Side-chain changes in a minibinder against an HTH arsR-type domain-containing protein

The target was an HTH arsR-type domain-containing protein from Chloroflexota.

Target sequence: MRDFVKLFKALSDETRIRILKVLLERECCVCEVMQALTISQSRASRNLGILEDAGLIKSKRDGLWIVYSIDEQRMKSYTAPLIELLRSSLVNDEMLLQDRERLSHAVRICSKAMPK

Starting minibinder: SERQRRMLDALLAILRTARKPIAAEPGEEAANIVSALDDFQAAVERVRASGGDPDDVREARRELRRVISLFENAEELPELRPIGTVLRILVARN

In silico complex, binder last:
Amino acid sequence: MRDFVKLFKALSDETRIRILKVLLERECCVCEVMQALTISQSRASRNLGILEDAGLIKSKRDGLWIVYSIDEQRMKSYTAPLIELLRSSLVNDEMLLQDRERLSHAVRICSKAMPK
Amino acid sequence: SERQRRMLDALLAILRTARKPIAAEPGEEAANIVSALDDFQAAVERVRASGGDPDDVREARRELRRVISLFENAEELPELRPIGTVLRILVARN
Repeated sequence: MRDFVKLFKALSDETRIRILKVLLERECCVCEVMQALTISQSRASRNLGILEDAGLIKSKRDGLWIVYSIDEQRMKSYTAPLIELLRSSLVNDEMLLQDRERLSHAVRICSKAMPK
Repeated sequence: SERQRRMLDALLAILRTARKPIAAEPGEEAANIVSALDDFQAAVERVRASGGDPDDVREARRELRRVISLFENAEELPELRPIGTVLRILVARN
């Protein structure tokens, strides 16, 4: 129950749901999340950290980039149903459709090259 | 629709995880939540048996809304509120 509640606390936020819906499309670095959701680096990094700490996503190093993906290998009885729920929900949500459109144009950008 | 059936099946699988710990809690709120979970399960099983009959889907969604409301507004078991909030967000649109 405690891990189950912790996971739902991590999902209890619009920005974090948007990040997860984006990651269902493909793995992303922080800058791609920033571009898809049109949010600051600090917001993207903080929310990715919360999702990773809850076990919903995982990260790996790919050269200069930290790349995030859905953690499908963490075996709990509710993980596969939760991923299916995320996939099957909000499919016509206008904000999420805009996030997906922006993701299709998102590119990996070194943080050094970005303003501020 | 087929997406709605997959969503209901996923929701049932998720919510069954919570049933046993809630059933172990004392009090009327826990009992009401368990009863609502069982009603939702029965409604989803009817959807499965009918191959997704629209009336059965509507009933299952009605039972789901009752479960979500009980979680979202839980007073004796406030740790359930995030579960209700998330599920409301995810099922608010078809």

None of these binders was made or assayed, so every structure and binding effect is a prediction.

The first trial, Pro82Ala, left predicted affinity about the same. In the binder's fourth helix, alanine lay against target Lys9 just as proline had, suggesting that this contact did not need the ring. The starting sequence remained the working design.

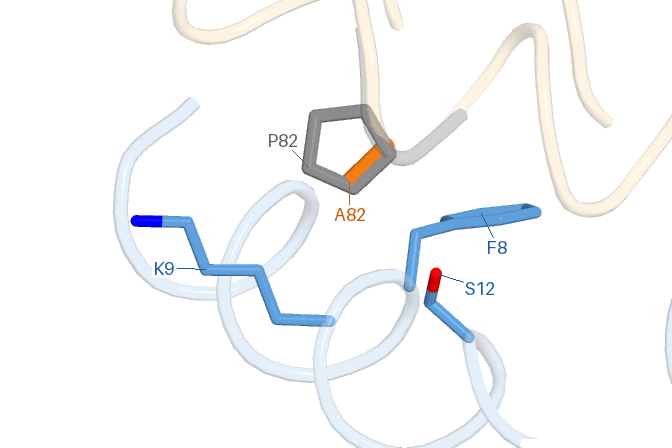
Pro82Ala near target Phe8, Lys9 and Ser12, with the old side chain gray, the new one orange and target residues blue. Only one of the repeated predictions is pictured each time, with dashes for its possible hydrogen bonds; only those that persist from model to model count as bonds in the text.

Leu11Ala + Leu90Phe was predicted to bind more weakly and was dropped. In the first helix, Ala11 lost leucine's contact with target Leu85. In the fourth, Phe90 kept target Ile17, Leu85, Leu86 and Ser89 as neighbors, adding target Leu90 and a backbone hydrogen bond to Ser89. Either the missing leucine or the bulky ring could have outweighed those gains.

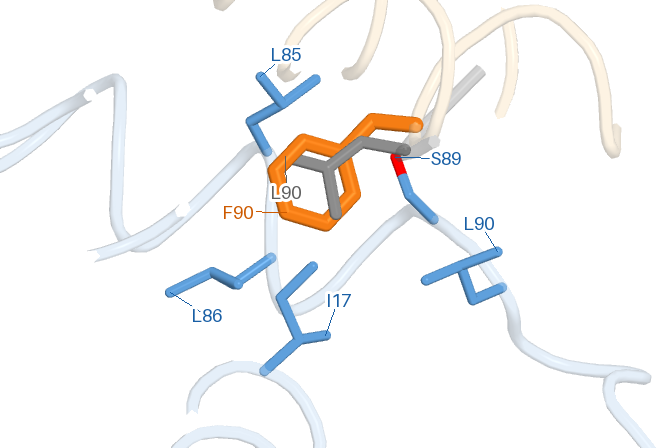
Leu90Phe with target Ile17, Leu85, Leu86, Ser89 and Leu90.

With Thr85Asn + Val86Ile, predicted affinity decreased sharply. Thr85 had only grazed target Ser12, and asparagine found no stable partner. Ile86 stayed on target Phe8 and Leu11 but exchanged Ser12 for Ile17. Its extra carbon may have shifted the fourth helix, although the changes were not tried separately. Neither was kept.

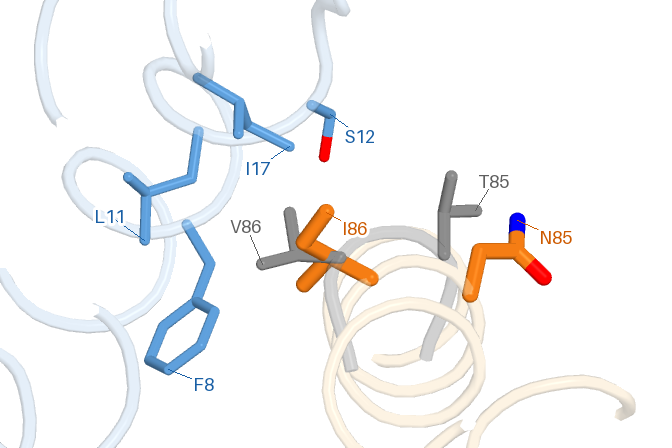
Thr85Asn + Val86Ile with target Phe8, Leu11, Ser12 and Ile17.

Leu11Phe + Leu90Met made little difference to predicted affinity, and the working design stood. Phe11 still covered target Leu85, while Met90 held target Leu85 and Leu86, gained Leu82 and left Ile17 and Ser89. Both replacements were hydrophobic, which probably suited this leucine-rich surface.

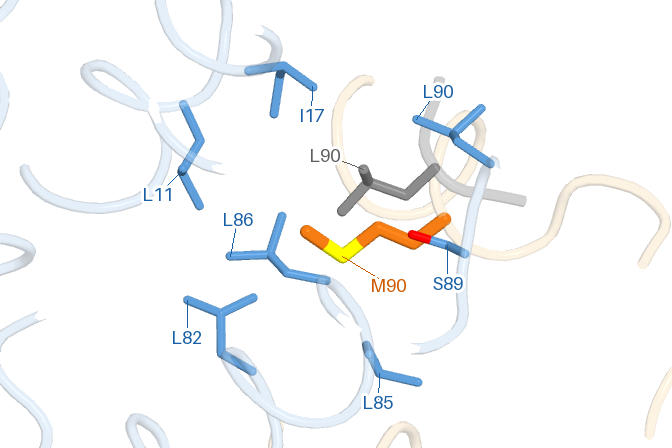
Leu90Met among target Ile17, Leu82, Leu85, Leu86 and Ser89.

Arg6Glu + Ile83Leu was predicted to bind much more weakly and was set aside. Arg6, in the first helix, had formed a salt bridge with target Glu84, whereas Glu6 made no lasting contact. Leu83, in the fourth, met target Phe4 and Phe8 as isoleucine had. Charge repulsion was a plausible cause, but so was a poorer fit against the two rings.

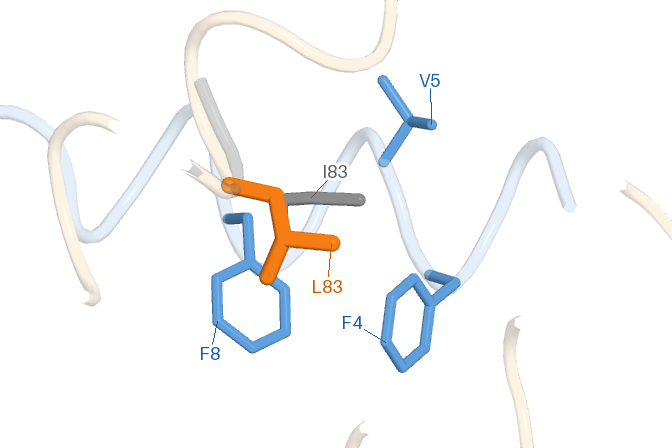
Ile83Leu beside target Phe4, Val5 and Phe8.

Leu11Arg alone brought a large decrease in predicted affinity. Arginine still reached target Leu85, but it put a charge where two leucines had met, and stripping water from that charge was probably costly. The binder kept Leu11.

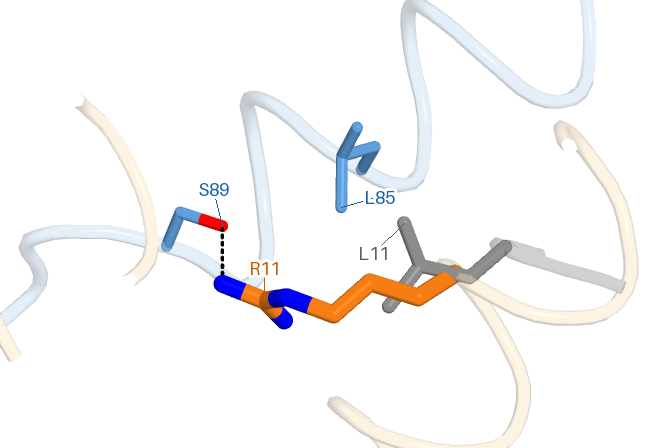
Leu11Arg with target Leu85 and Ser89.

After Met7Phe, predicted affinity was essentially unchanged. This first-helix side chain moved from target Ser89 to Leu85, while binder Ala10 lost touch with target Glu84 and Leu85. The ring seemed to trade one contact for another, and it was not adopted.

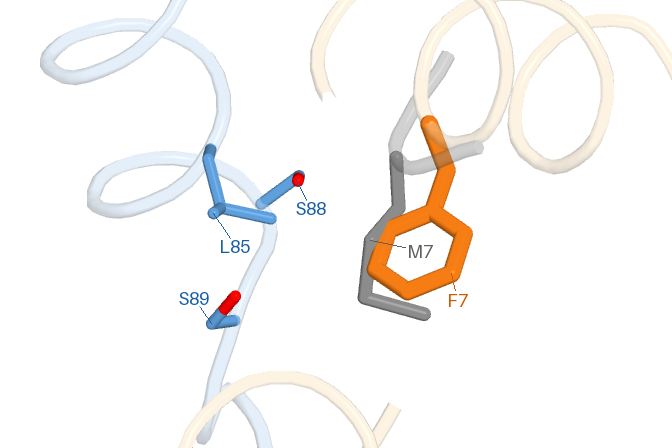
Met7Phe near target Leu85, Ser88 and Ser89.

Ile14Tyr + Ile22Phe was predicted to bind far more weakly. From the first helix, Ile14 had nestled among target Phe4, Phe8, Pro81, Leu82 and Leu85. Tyrosine lost Phe4 and Leu85, and binder Arg6 and Ala10 lost contacts with target Glu84, as though the large ring had wedged the helix outward. Phe22 lay more fully against target Met1 than isoleucine had, and its share of the effect was unknown. Both changes were discarded.

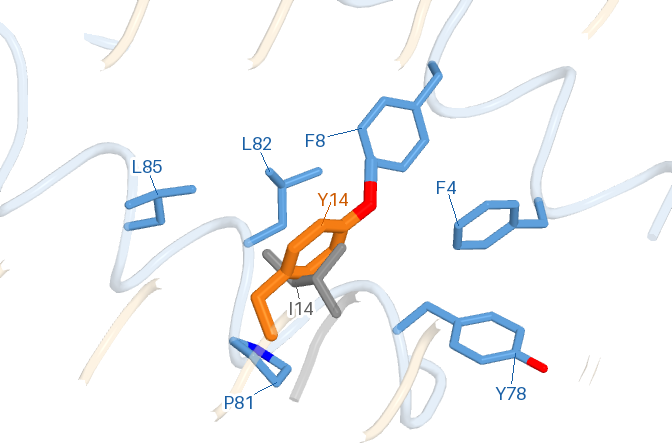
Ile14Tyr among target Phe4, Phe8, Pro81, Leu82 and Leu85.

Leu90Tyr decreased predicted affinity greatly and was not retained. Tyrosine stayed on target Leu85 and Leu86 but left Ile17 and Ser89. Methionine had given up the same partners without an evident penalty, so the likelier problem was a rigid ring with a polar tip in a hydrophobic site.

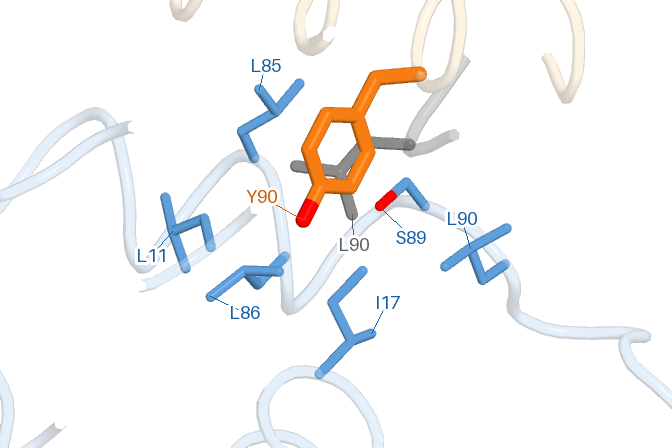
Leu90Tyr with target Ile17, Leu85, Leu86 and Ser89.

Ile14Thr was predicted to bind more tightly and became the working design. Of isoleucine's broad hydrophobic contacts, threonine retained only target Phe8, but it formed a hydrogen bond to the backbone of target Pro81. Elsewhere, binder Glu25, Pro82 and Thr85 settled against target Met1, Phe8 and Ser12, respectively. The hydroxyl may have helped, or the smaller side chain may have let the binder seat better.

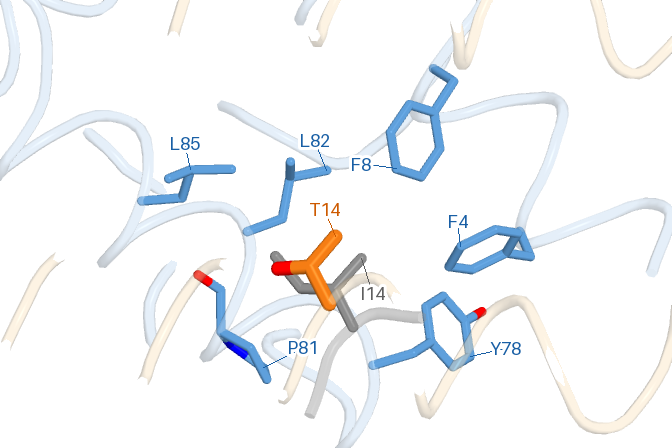
Ile14Thr among target Phe4, Phe8, Pro81, Leu82 and Leu85.

On that background, Ala10Val + Ala13Glu caused a steep decrease in predicted affinity. Val10 still faced target Glu84 and Leu85, and Glu13 still faced target Pro81, but binder Thr14 and Thr17 lost target Phe8 and Phe4, respectively. Larger side chains may have propped the first helix away, or the new charge may have been unfavorable. Both alanines stayed.

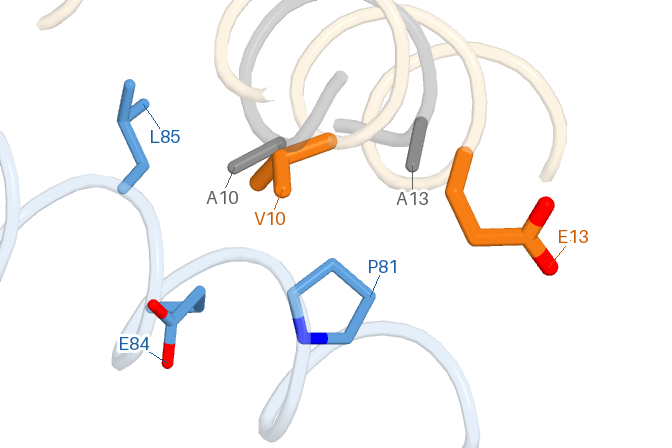
Ala10Val + Ala13Glu opposite target Pro81, Glu84 and Leu85.

Arg6Met + Ile22Leu was predicted to bind much more weakly, and neither change was carried forward. Arg6 had only brushed target Glu84 and Ser88 in the working design, and methionine had no steady partner. Leu22 firmed up a marginal contact with target Met1. Losing a positive charge near target Glu84 may have mattered, though the contacts did not explain so large an effect.

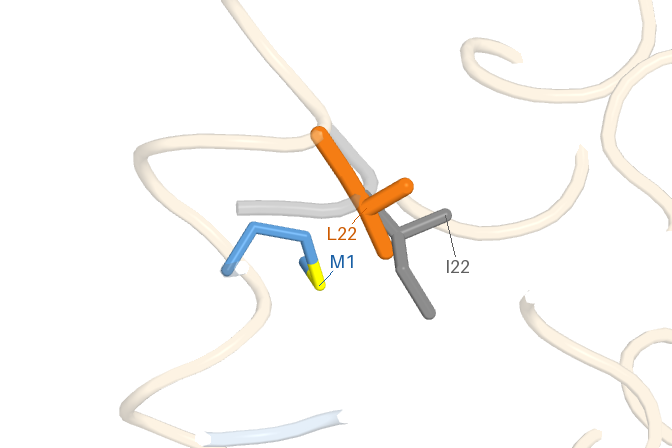
Ile22Leu beside target Met1.

With Met7Lys + Pro21Leu, predicted affinity increased, and both changes entered the working design. Met7 had by then rested on target Ser88 alone, whereas lysine stretched along Leu85, Ser88 and Ser89. Farther along the first helix, Leu21 kept proline's contact with target Met1 and added Phe4. Binder Arg3 also gained a hydrogen bond to the backbone of target Ser88. Wider coverage and leucine's better fit to a helix were both plausible reasons, but neither change could be credited alone.

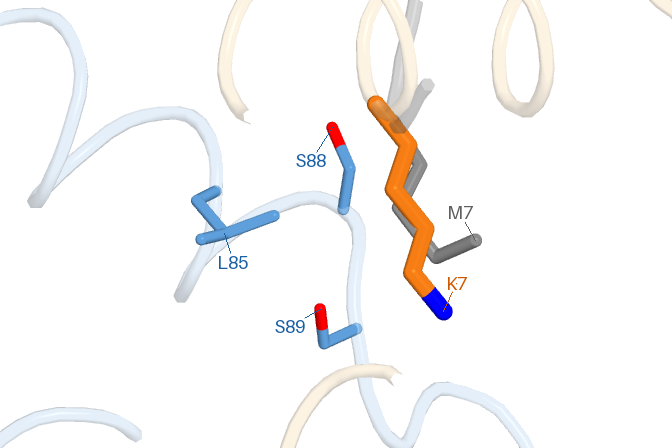
Met7Lys with target Leu85, Ser88 and Ser89.

Ile22Leu, now by itself, left predicted affinity about level and was not kept. Leucine again made fuller contact with target Met1, to no apparent benefit. This pointed to Arg6Met as the costly half of the earlier pair, although the working design had changed in between.

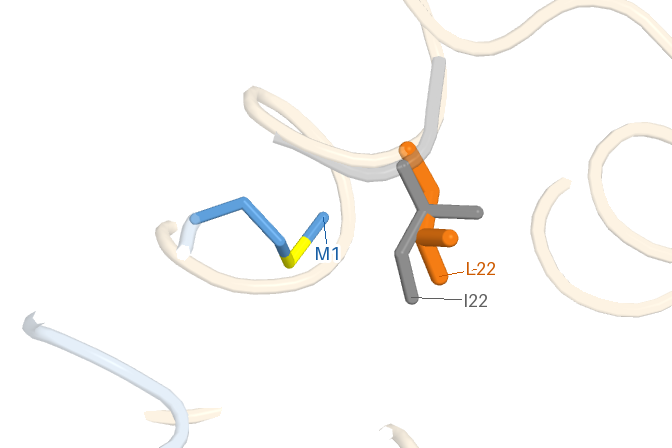
Ile22Leu next to target Met1.

Leu80Gln + Leu87Ile was predicted to bind far more weakly. These fourth-helix leucines had touched target Met1 and, faintly, target Leu85, respectively. The variant could not be placed reliably on the target, so its contacts were unknown. A polar glutamine or a beta-branched isoleucine might have disturbed the interface or the binder's own fold. Both leucines remained.

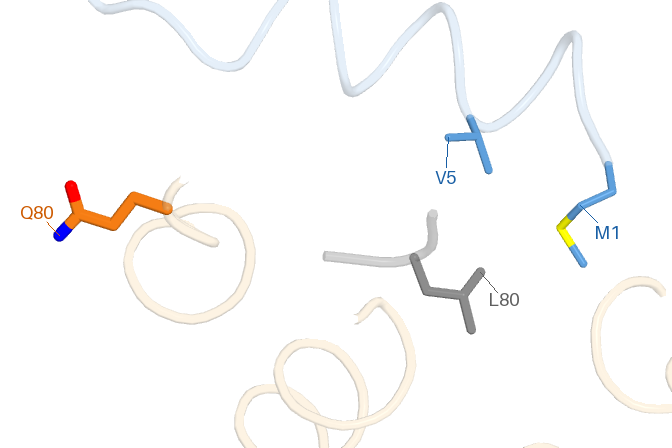
Leu80Gln near target Met1 and Val5, with the variant superimposed on the working design's pose.

For Leu11Lys + Glu25Asp, predicted affinity decreased markedly, and the pair was rejected. Lys11 remained against target Leu85, while Asp25, in a loop, lost glutamate's light touch on target Met1. Binder Arg3 also came away from target Ser88 and Val91. The resemblance to Leu11Arg suggested that charge at binder position 11 was again to blame, though Asp25 may have contributed.

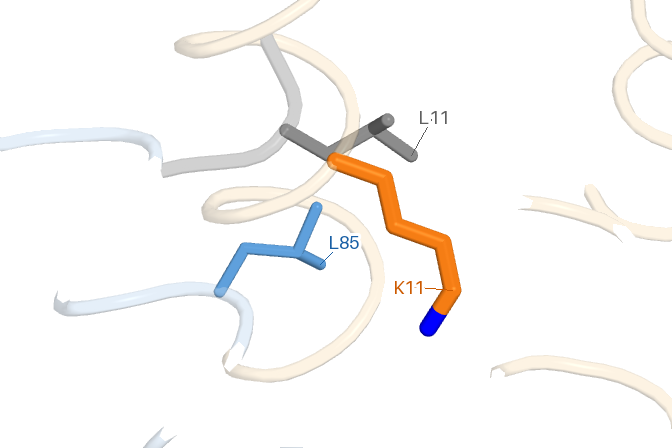
Leu11Lys beside target Leu85.

Thr17Phe + Thr85Tyr was predicted to bind about as tightly as the working design, which stayed as it was. Phe17 met target Phe4 and Tyr78 as threonine had, and Tyr85 made firmer contact with target Ser12. However, binder Thr14 lost target Phe8 and binder Val86 lost target Ser12, so the rings may simply have displaced existing contacts.

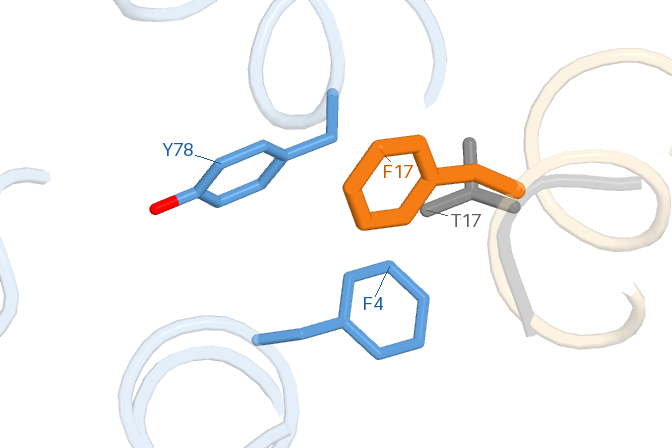
Thr17Phe with target Phe4 and Tyr78.

The best design overall carried Met7Lys + Ile14Thr + Pro21Leu and was predicted to bind far more tightly than the starting minibinder, with a confidently modelled interface.

Final sequence: SERQRRKLDALLATLRTARKLIAAEPGEEAANIVSALDDFQAAVERVRASGGDPDDVREARRELRRVISLFENAEELPELRPIGTVLRILVARN

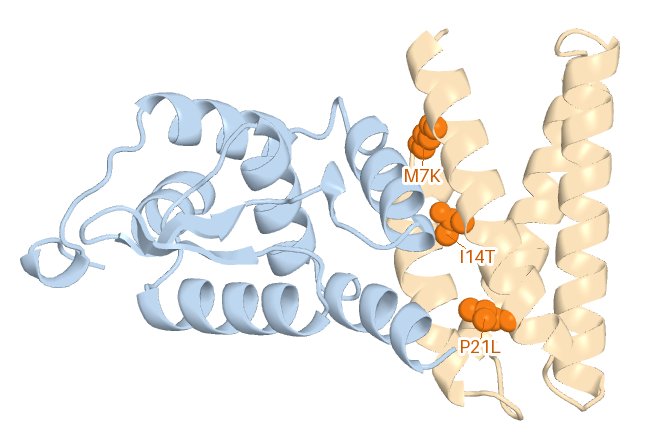
The final complex, with the target pale blue, the binder pale orange and the side chains from Met7Lys + Ile14Thr + Pro21Leu as orange spheres.

Overall, the predictions favored two binder helices covering the hydrophobic surface around target Phe4, Phe8 and Leu85. On the first helix, they favored an uncharged, hydrophobic residue at position 11, alanines at 10 and 13, and a small side chain at 14. Threonine there was the only improvement isolated as a single change, though its hydrogen bond was absent from the final model. Lys7 and Leu21 helped as a pair, Arg3 reached target Ser88, and Arg6 offered a positive charge to target Glu84. On the fourth helix, the aliphatic Leu80, Ile83, Val86 and Leu90 carried much of the contact. Binder positions 17, 22 and 82 accepted substitutions without gain, and methionine appeared tolerable at 90.

The predictions argued most clearly against a positive charge at binder position 11 and tyrosine at 90. From paired changes only, they also disfavored removing Arg6, enlarging positions 10, 13 or 14, and replacing the aliphatic residues at 80, 83, 86 or 87.